The starting design is an 84-residue helical minibinder against ERN1 from Mytilus.

Target sequence: MGIPSAYDIANGTIDNTVIVSSNGIVNTSTGINIVDIQERKISKYVPIESYCYGLVERDGHVIFCSEPGMKILNLHTETVSTITTKGVSSTSFIDTNVKNIYYTTYFGNSVTCCDFQGAIKWTFKDDTILKNPQGISVDENGFSFVLSNDSVVLISPCGKQHKTILSSNDGLRDAQALHYDKARNILLVANKEEKAFLYKINRN

Starting binder: SYTEQLQGFLRAELEELEKVRAAFDAFLARTGDTSPRARELSVTQAVLAALARKPGLSNEDLEFVTFEMNNAVKSARAYMRANN

Modelled complex:
Amino acid sequence: MGIPSAYDIANGTIDNTVIVSSNGIVNTSTGINIVDIQERKISKYVPIESYCYGLVERDGHVIFCSEPGMKILNLHTETVSTITTKGVSSTSFIDTNVKNIYYTTYFGNSVTCCDFQGAIKWTFKDDTILKNPQGISVDENGFSFVLSNDSVVLISPCGKQHKTILSSNDGLRDAQALHYDKARNILLVANKEEKAFLYKINRN
Amino acid sequence: SYTEQLQGFLRAELEELEKVRAAFDAFLARTGDTSPRARELSVTQAVLAALARKPGLSNEDLEFVTFEMNNAVKSARAYMRANN
């Protein structure tokens, strides 16, 4: 049965390895799968206690949101520890830069920025602009690209300013994922049933 | 309460899912589409609708089912556009 689950491809740690979260509705396991693409098999599986939609990999660690909190998996030791138990739901999508962690809250219509100890720096909440966010990608300067319904919202590094940079007027419909490619300044927005939507972002 | 808000969100999304289910079933009948992907989408919609009607869902289950119904609606609409 093809039950949708949140996937993130964590590449660049080692060749031919991706990290994929899985969620099940009926009689399936919830966990983080470490996939060897060359061998075309799951080389490691780490079960988790609850649903997980978004994850991000950085320097051999996977940061993810799964009740009751935000957690970190060390890929080398396969151990899970907790960053914080507060204010995080399983329906959060997450990204990081060198300085901070950024996560969406789907039913709270918000984006939160915290440090790697879980101390909150800001929360941007807006029931109209940021309704039901289900994707986030951040750059190293702290700008956040957030998929909200049929729109992409750009949030400033301090969390106080925002701008809708894409909307249904640009052809966005039923998008389910986004990714910002920093090297090419291209924003990818996708629904898996259709071709991906590519936007060139002008950085000034 | 938060639980009451989640229950409201779930009911609204179930209403939308049922509309989309009707449209999707009509689309498959009209096009004669029996592909594995079409069947998978149809089954997912049916399972989610059944889960949404269960009593006693925890807050985490309310969030999960509502989120997945929203995604199933988006997938069904996109599928119909791509295969029309």

The binder's third helix makes most of the contacts. Its Phe64 and Phe67 rest on a largely aromatic target patch that includes Tyr51, Tyr53, Phe93 and Tyr106. Further along, binder Asn71, Lys74, Arg77 and Arg81 meet polar and acidic target residues, while Leu6 and Phe9 of the first helix lie against target Phe107.

All structures and binding outcomes here are computed, not measured. Each mutant is built on and compared with the reference, the best design so far.

## Mutant 1

Consider F64V + A78G. Does it raise, lower, or preserve binding?

Prediction: Raises it. Binder Val64 keeps the old phenylalanine's contacts with target Tyr51 and Tyr53 but gives up Ile25. Gly78 only grazes target Asn191, Glu193 and Glu194, where alanine packed. Smaller residues may let the helix settle better, though neither mutation can be credited alone. This mutant becomes the reference.

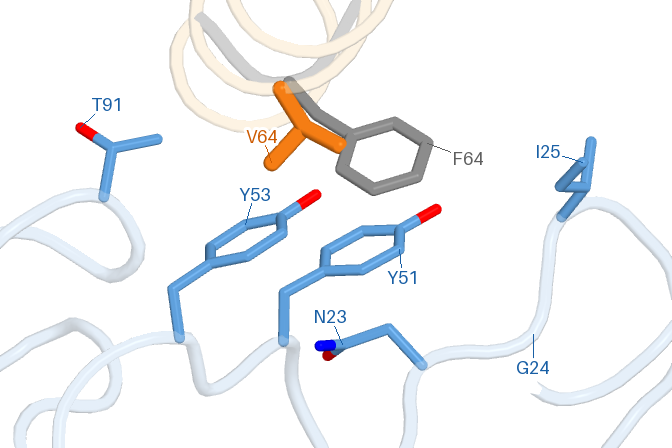
F64V near target Ile25, Tyr51 and Tyr53, with the old side chain gray, the new one orange and target residues blue. In every panel, a dashed line is a polar contact in that particular model; the text follows the consensus of the predictions, so the two can differ.

## Mutant 2

Is binding lost with E60I + Y79D?

Prediction: Yes, it declines steeply, and no reliable pose emerges. Binder Glu60 hydrogen-bonds to target Ser50 and Ser90, which isoleucine's side chain cannot do. Aspartate at 79 would put a negative charge where tyrosine lay against target Glu193. Either could be responsible.

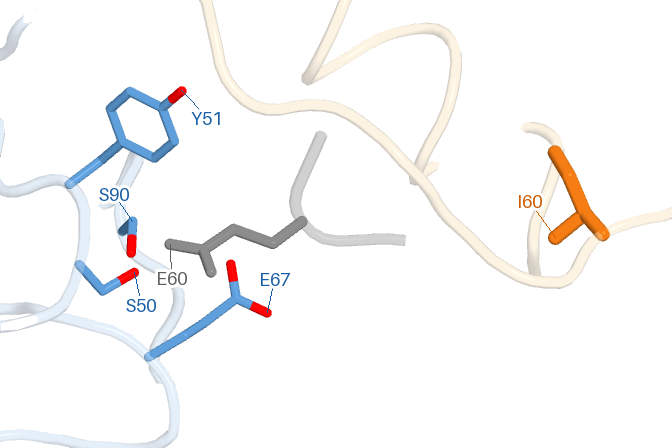
E60I overlaid on the reference pose, with target Ser50, Tyr51, Glu67 and Ser90.

## Mutant 3

Is L6A harmful or helpful?

Prediction: Very harmful, apparently, leaving the placement uncertain. Binder Leu6 packs against target Phe107. Alanine is probably too short to cover that ring, and may also support the binder's fold less well.

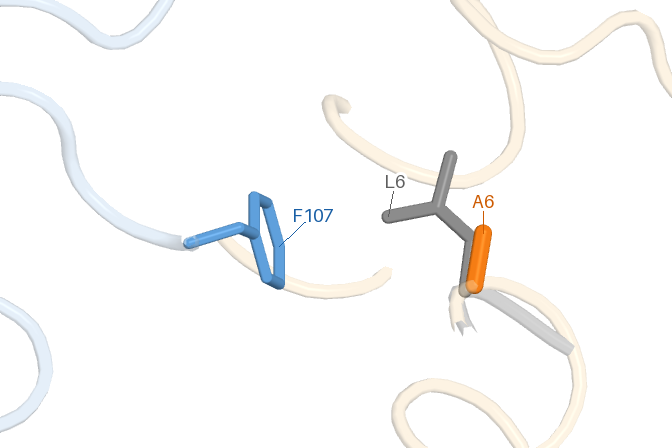
L6A overlaid on the reference pose, beside target Phe107.

## Mutant 4

Does K74H cost us anything in binding?

Prediction: Yes, a great deal. Binder Lys74 hydrogen-bonds to target Gln134 and the Ala175 backbone, and through its own backbone to Asn191. Histidine trades these for a bond to Asp174, and neighboring binder residues lose bonds to target Gln176. The site seems to need lysine's long, flexible, charged side chain.

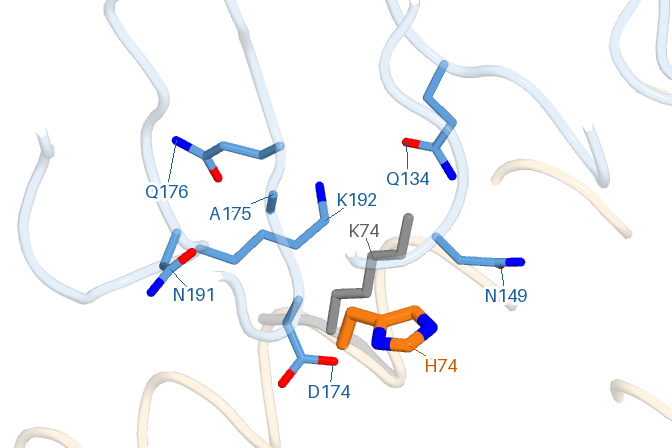
K74H among target Gln134, Asp174, Ala175, Gln176 and Lys192.

## Mutant 5

Should I expect K74V + G78A to boost binding?

Prediction: No, expect a large decline, with no dependable pose. Valine cannot make Lys74's side-chain hydrogen bonds. Since the starting design accommodates Ala78, the lost lysine is the likelier cause.

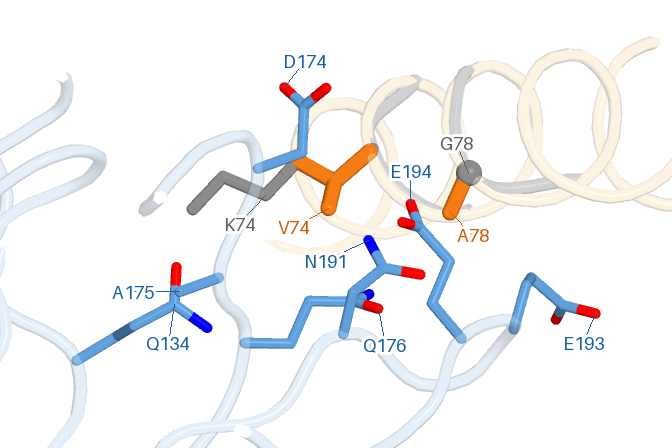
K74V + G78A overlaid on the reference pose, near target Gln134, Asp174, Asn191 and Glu193.

## Mutant 6

Consider R77V + G78K. Does binding rise, fall, or hold?

Prediction: It falls sharply. Binder Arg77's salt bridge to target Asp174 disappears, and valine makes no lasting contact. Lys78 bonds to the backbone of target Lys192, but binder Arg37 loses its salt bridge to Glu193. The new contacts evidently do not compensate.

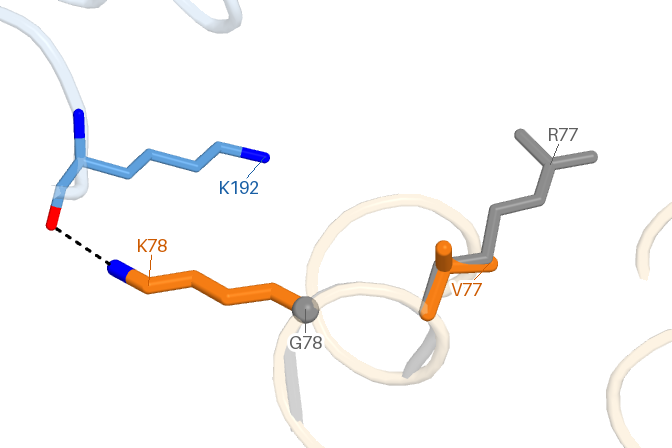
R77V + G78K near target Lys192, with the old binder overlaid on the new pose.

## Mutant 7

Is binding lost with K74N?

Prediction: Yes, much of it. Asparagine still touches target Asp174 but makes none of lysine's hydrogen bonds, and binder Asn71 loses its bond to target Gln134. As with histidine, polarity without reach and a firm positive charge appears insufficient.

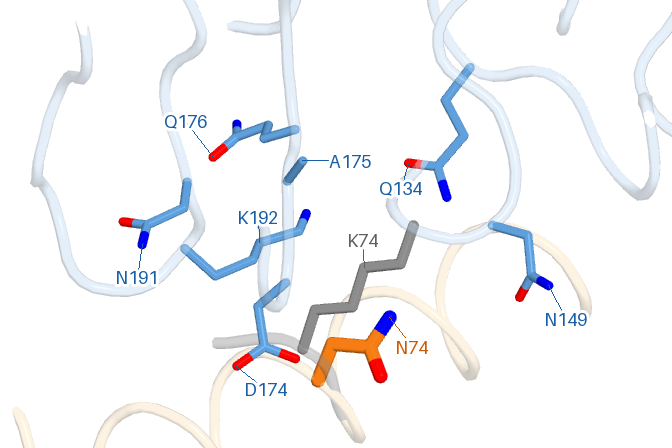
K74N among target Gln134, Asp174, Ala175, Gln176 and Asn191.

## Mutant 8

Is Y2L harmful or helpful?

Prediction: Strongly harmful, apparently. Binder Tyr2 only brushes target Phe107, and leucine makes no consistent contact. Binder Glu60 also loses its bond to the target Tyr51 backbone, but these small changes do not explain so large a drop.

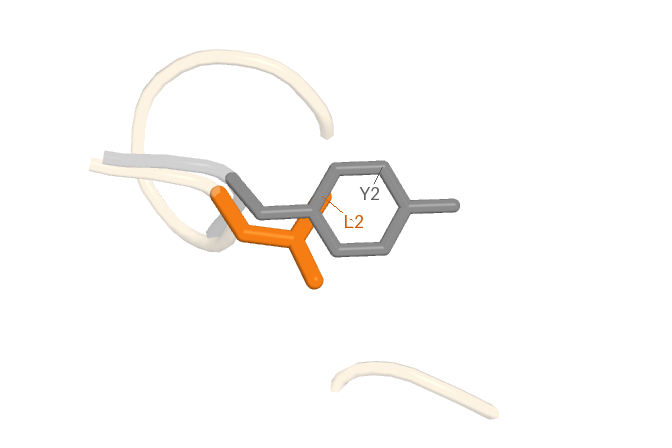
Y2L with the old binder overlaid on the new pose and no target residue close enough to draw.

## Mutant 9

Does E63M + V64F cost us any binding?

Prediction: Yes, heavily, and the pose becomes unreliable. Binder Glu63 packs on target Phe107 near the like-charged Glu67, so methionine might seem a relief. Phe64 restores the starting residue, which may undo part of the earlier gain. The two effects cannot be separated.

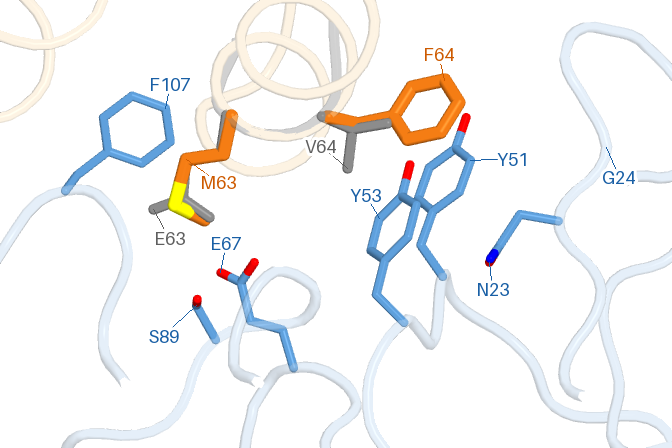
E63M + V64F overlaid on the reference pose, with target Tyr51, Tyr53, Glu67 and Phe107.

## Mutant 10

Should I expect V64Y + K74N to boost binding?

Prediction: No, expect a severe decline and no trustworthy pose. K74N is already damaging alone, so this says little about how a bulky tyrosine fits against target Tyr51 and Tyr53.

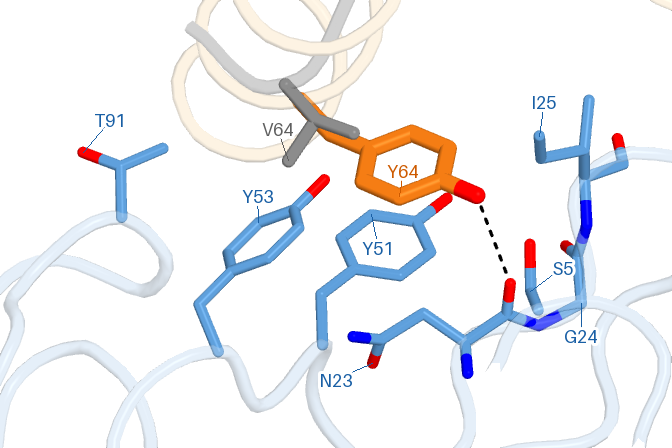
V64Y near target Ile25, Tyr51, Tyr53 and Thr91.

## Mutant 11

Consider E63F + R81M. Does it raise, lower, or preserve binding?

Prediction: Lowers it greatly, with no clear placement. Binder Arg81 forms salt bridges with target Asp174 and Glu194, which neutral methionine cannot keep. Phenylalanine at 63 adds bulk beside target Phe107 and may contribute too.

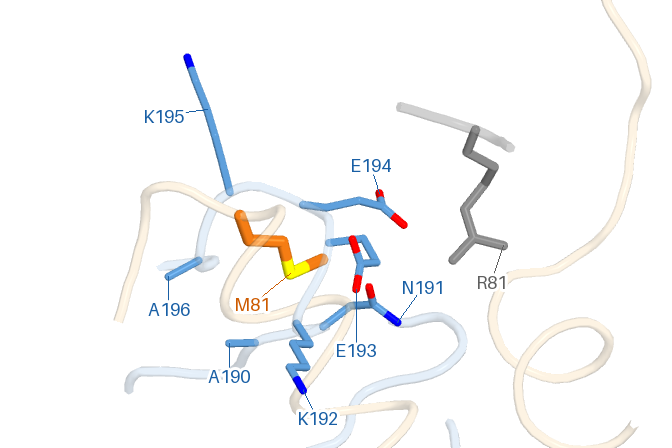
R81M overlaid on the reference pose, near target Asn191, Glu193 and Glu194.

## Mutant 12

Is binding lost with E63R + E68F?

Prediction: Yes, it drops steeply, without a convincing pose. Arginine could in principle pair with target Glu67. However, binder Glu68 hydrogen-bonds to target Tyr7 and Tyr53 in the reference, and phenylalanine has no polar group to replace it. Either mutation could be the cause.

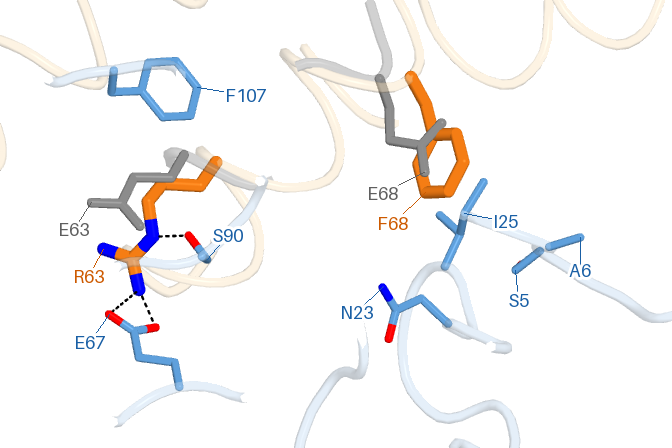
E63R + E68F near target Ile25, Glu67, Ser90 and Phe107.

## Mutant 13

Is L51H + F67H harmful or helpful?

Prediction: Very harmful, apparently, and the binder shifts. His51 still touches target Ile25, as leucine did. Binder Phe67 nestles among target Tyr53, Thr91, Phe93, Tyr106 and Gln134, whereas His67 only skims Tyr106. That suggests this pocket prefers a nonpolar ring, though the mutation is not tested alone.

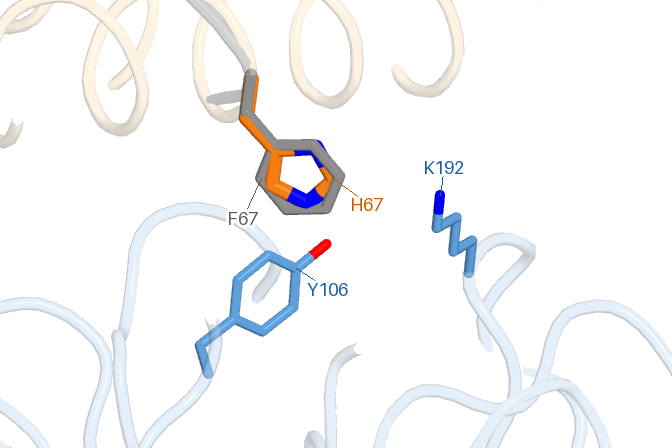
F67H near target Tyr106 and Lys192, with the old binder overlaid on the new pose.

## Mutant 14

Does E68W cost us anything in binding?

Prediction: Yes, a lot. Tryptophan still packs on target Tyr7 but loses contact with Tyr53 and both of glutamate's hydrogen bonds. These tyrosines seem to favor an acceptor for their hydroxyls over another ring.

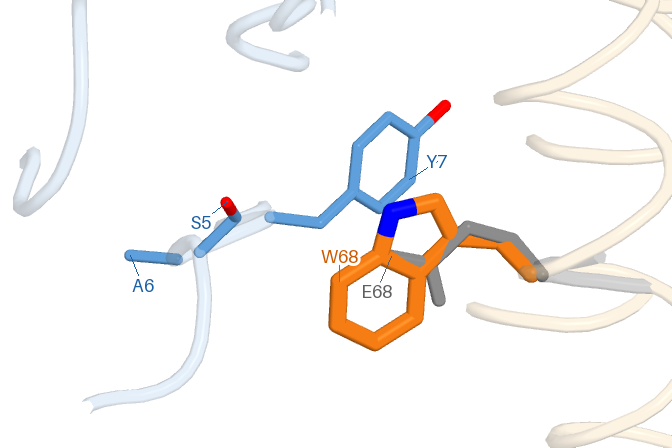
E68W beside target Ser5, Ala6 and Tyr7, with the old binder overlaid on the new pose.

## Mutant 15

Should I expect F67T + G78D to boost binding?

Prediction: No, a large decline is likely, and the pose is unresolved. Threonine is too small to fill the space of binder Phe67, and aspartate would sit near the like charges of target Glu193 and Glu194. Both plausibly hurt.

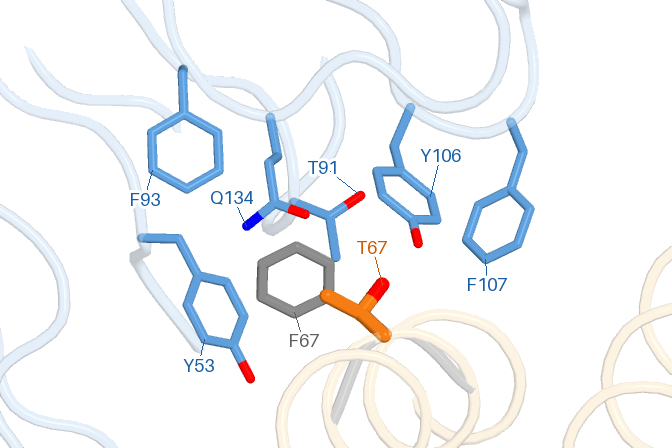
F67T overlaid on the reference pose, among target Tyr53, Thr91, Phe93 and Tyr106.

## Mutant 16

Consider N71S + K74Y. Does binding rise, fall, or hold?

Prediction: It falls a long way, with no reliable pose. Binder Asn71 and Lys74 both hydrogen-bond to target Gln134. Serine may be too short to reach it, and tyrosine lacks lysine's charge and flexibility, so the polar network probably unravels.

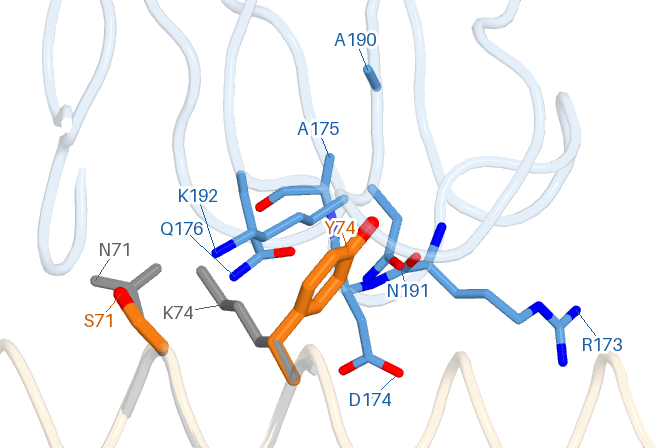
N71S + K74Y overlaid on the reference pose, near target Asp174, Gln176 and Asn191.

## Mutant 17

Is binding lost with Y2F + E63Y?

Prediction: Yes, severely, and the placement is in doubt. One mutation removes a hydroxyl at the interface's edge, and the other puts a large ring beside target Phe107. Every replacement of binder Glu63 so far fares badly, but always alongside a second mutation, so the cause stays open.

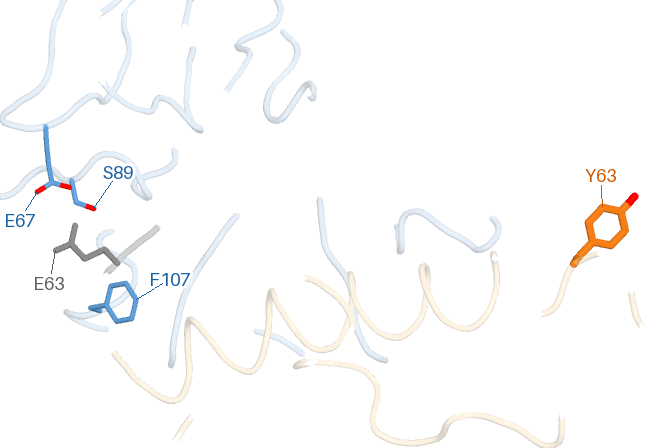
E63Y overlaid on the reference pose, with target Glu67, Ser89 and Phe107.

## Mutant 18

Is A46S harmful or helpful?

Prediction: Helpful, apparently. Neither alanine nor serine at this second-helix position holds a contact with the target. Elsewhere, binder Asp61 regains a hydrogen bond to target Tyr51 and Val64 picks up Ile25, while Glu60 loses its bond to the Tyr51 backbone. Any effect is presumably indirect, and the contacts do not settle why. This mutant becomes the reference.

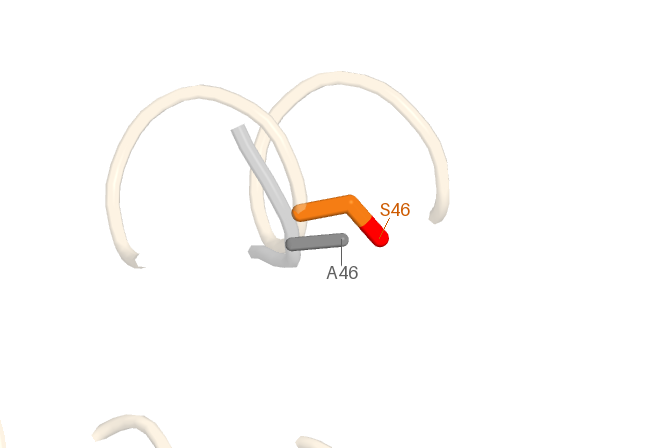
A46S, with no target residue close enough to draw.

## What the target favors

The best design carries A46S + F64V + A78G. It has a confidently modelled interface and is predicted to bind far better than the start.

Final binder: SYTEQLQGFLRAELEELEKVRAAFDAFLARTGDTSPRARELSVTQSVLAALARKPGLSNEDLEVVTFEMNNAVKSARGYMRANN

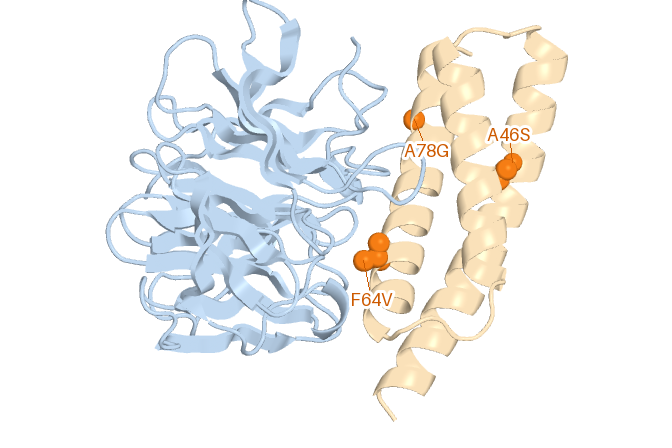
The final complex, with the target pale blue, the binder pale orange and side chains that differ from the start as orange spheres.

The predictions favor a helix that matches both nonpolar and polar parts of this target. Single mutations give the firmest evidence: binder position 74 favors lysine reaching target Gln134 and Ala175, position 68 a glutamate bonding to Tyr7 and Tyr53, and position 6 a hydrophobic side chain large enough to cover Phe107. Binder Tyr2 also seems worth keeping, for unclear reasons.

Paired mutations suggest keeping binder Phe67 in the aromatic pocket, Glu60 and Asn71 as hydrogen-bond partners, and Arg77 and Arg81 against the acidic target residues Asp174 and Glu194. Val64 and Gly78 are favored as a pair, with Ser46 away from the interface.

The predictions argue against shortening or neutralizing Lys74, trading polar contacts for hydrophobic bulk and, more tentatively, placing acids near target Glu193 and Glu194 or replacing binder Glu63 just because a like charge lies nearby.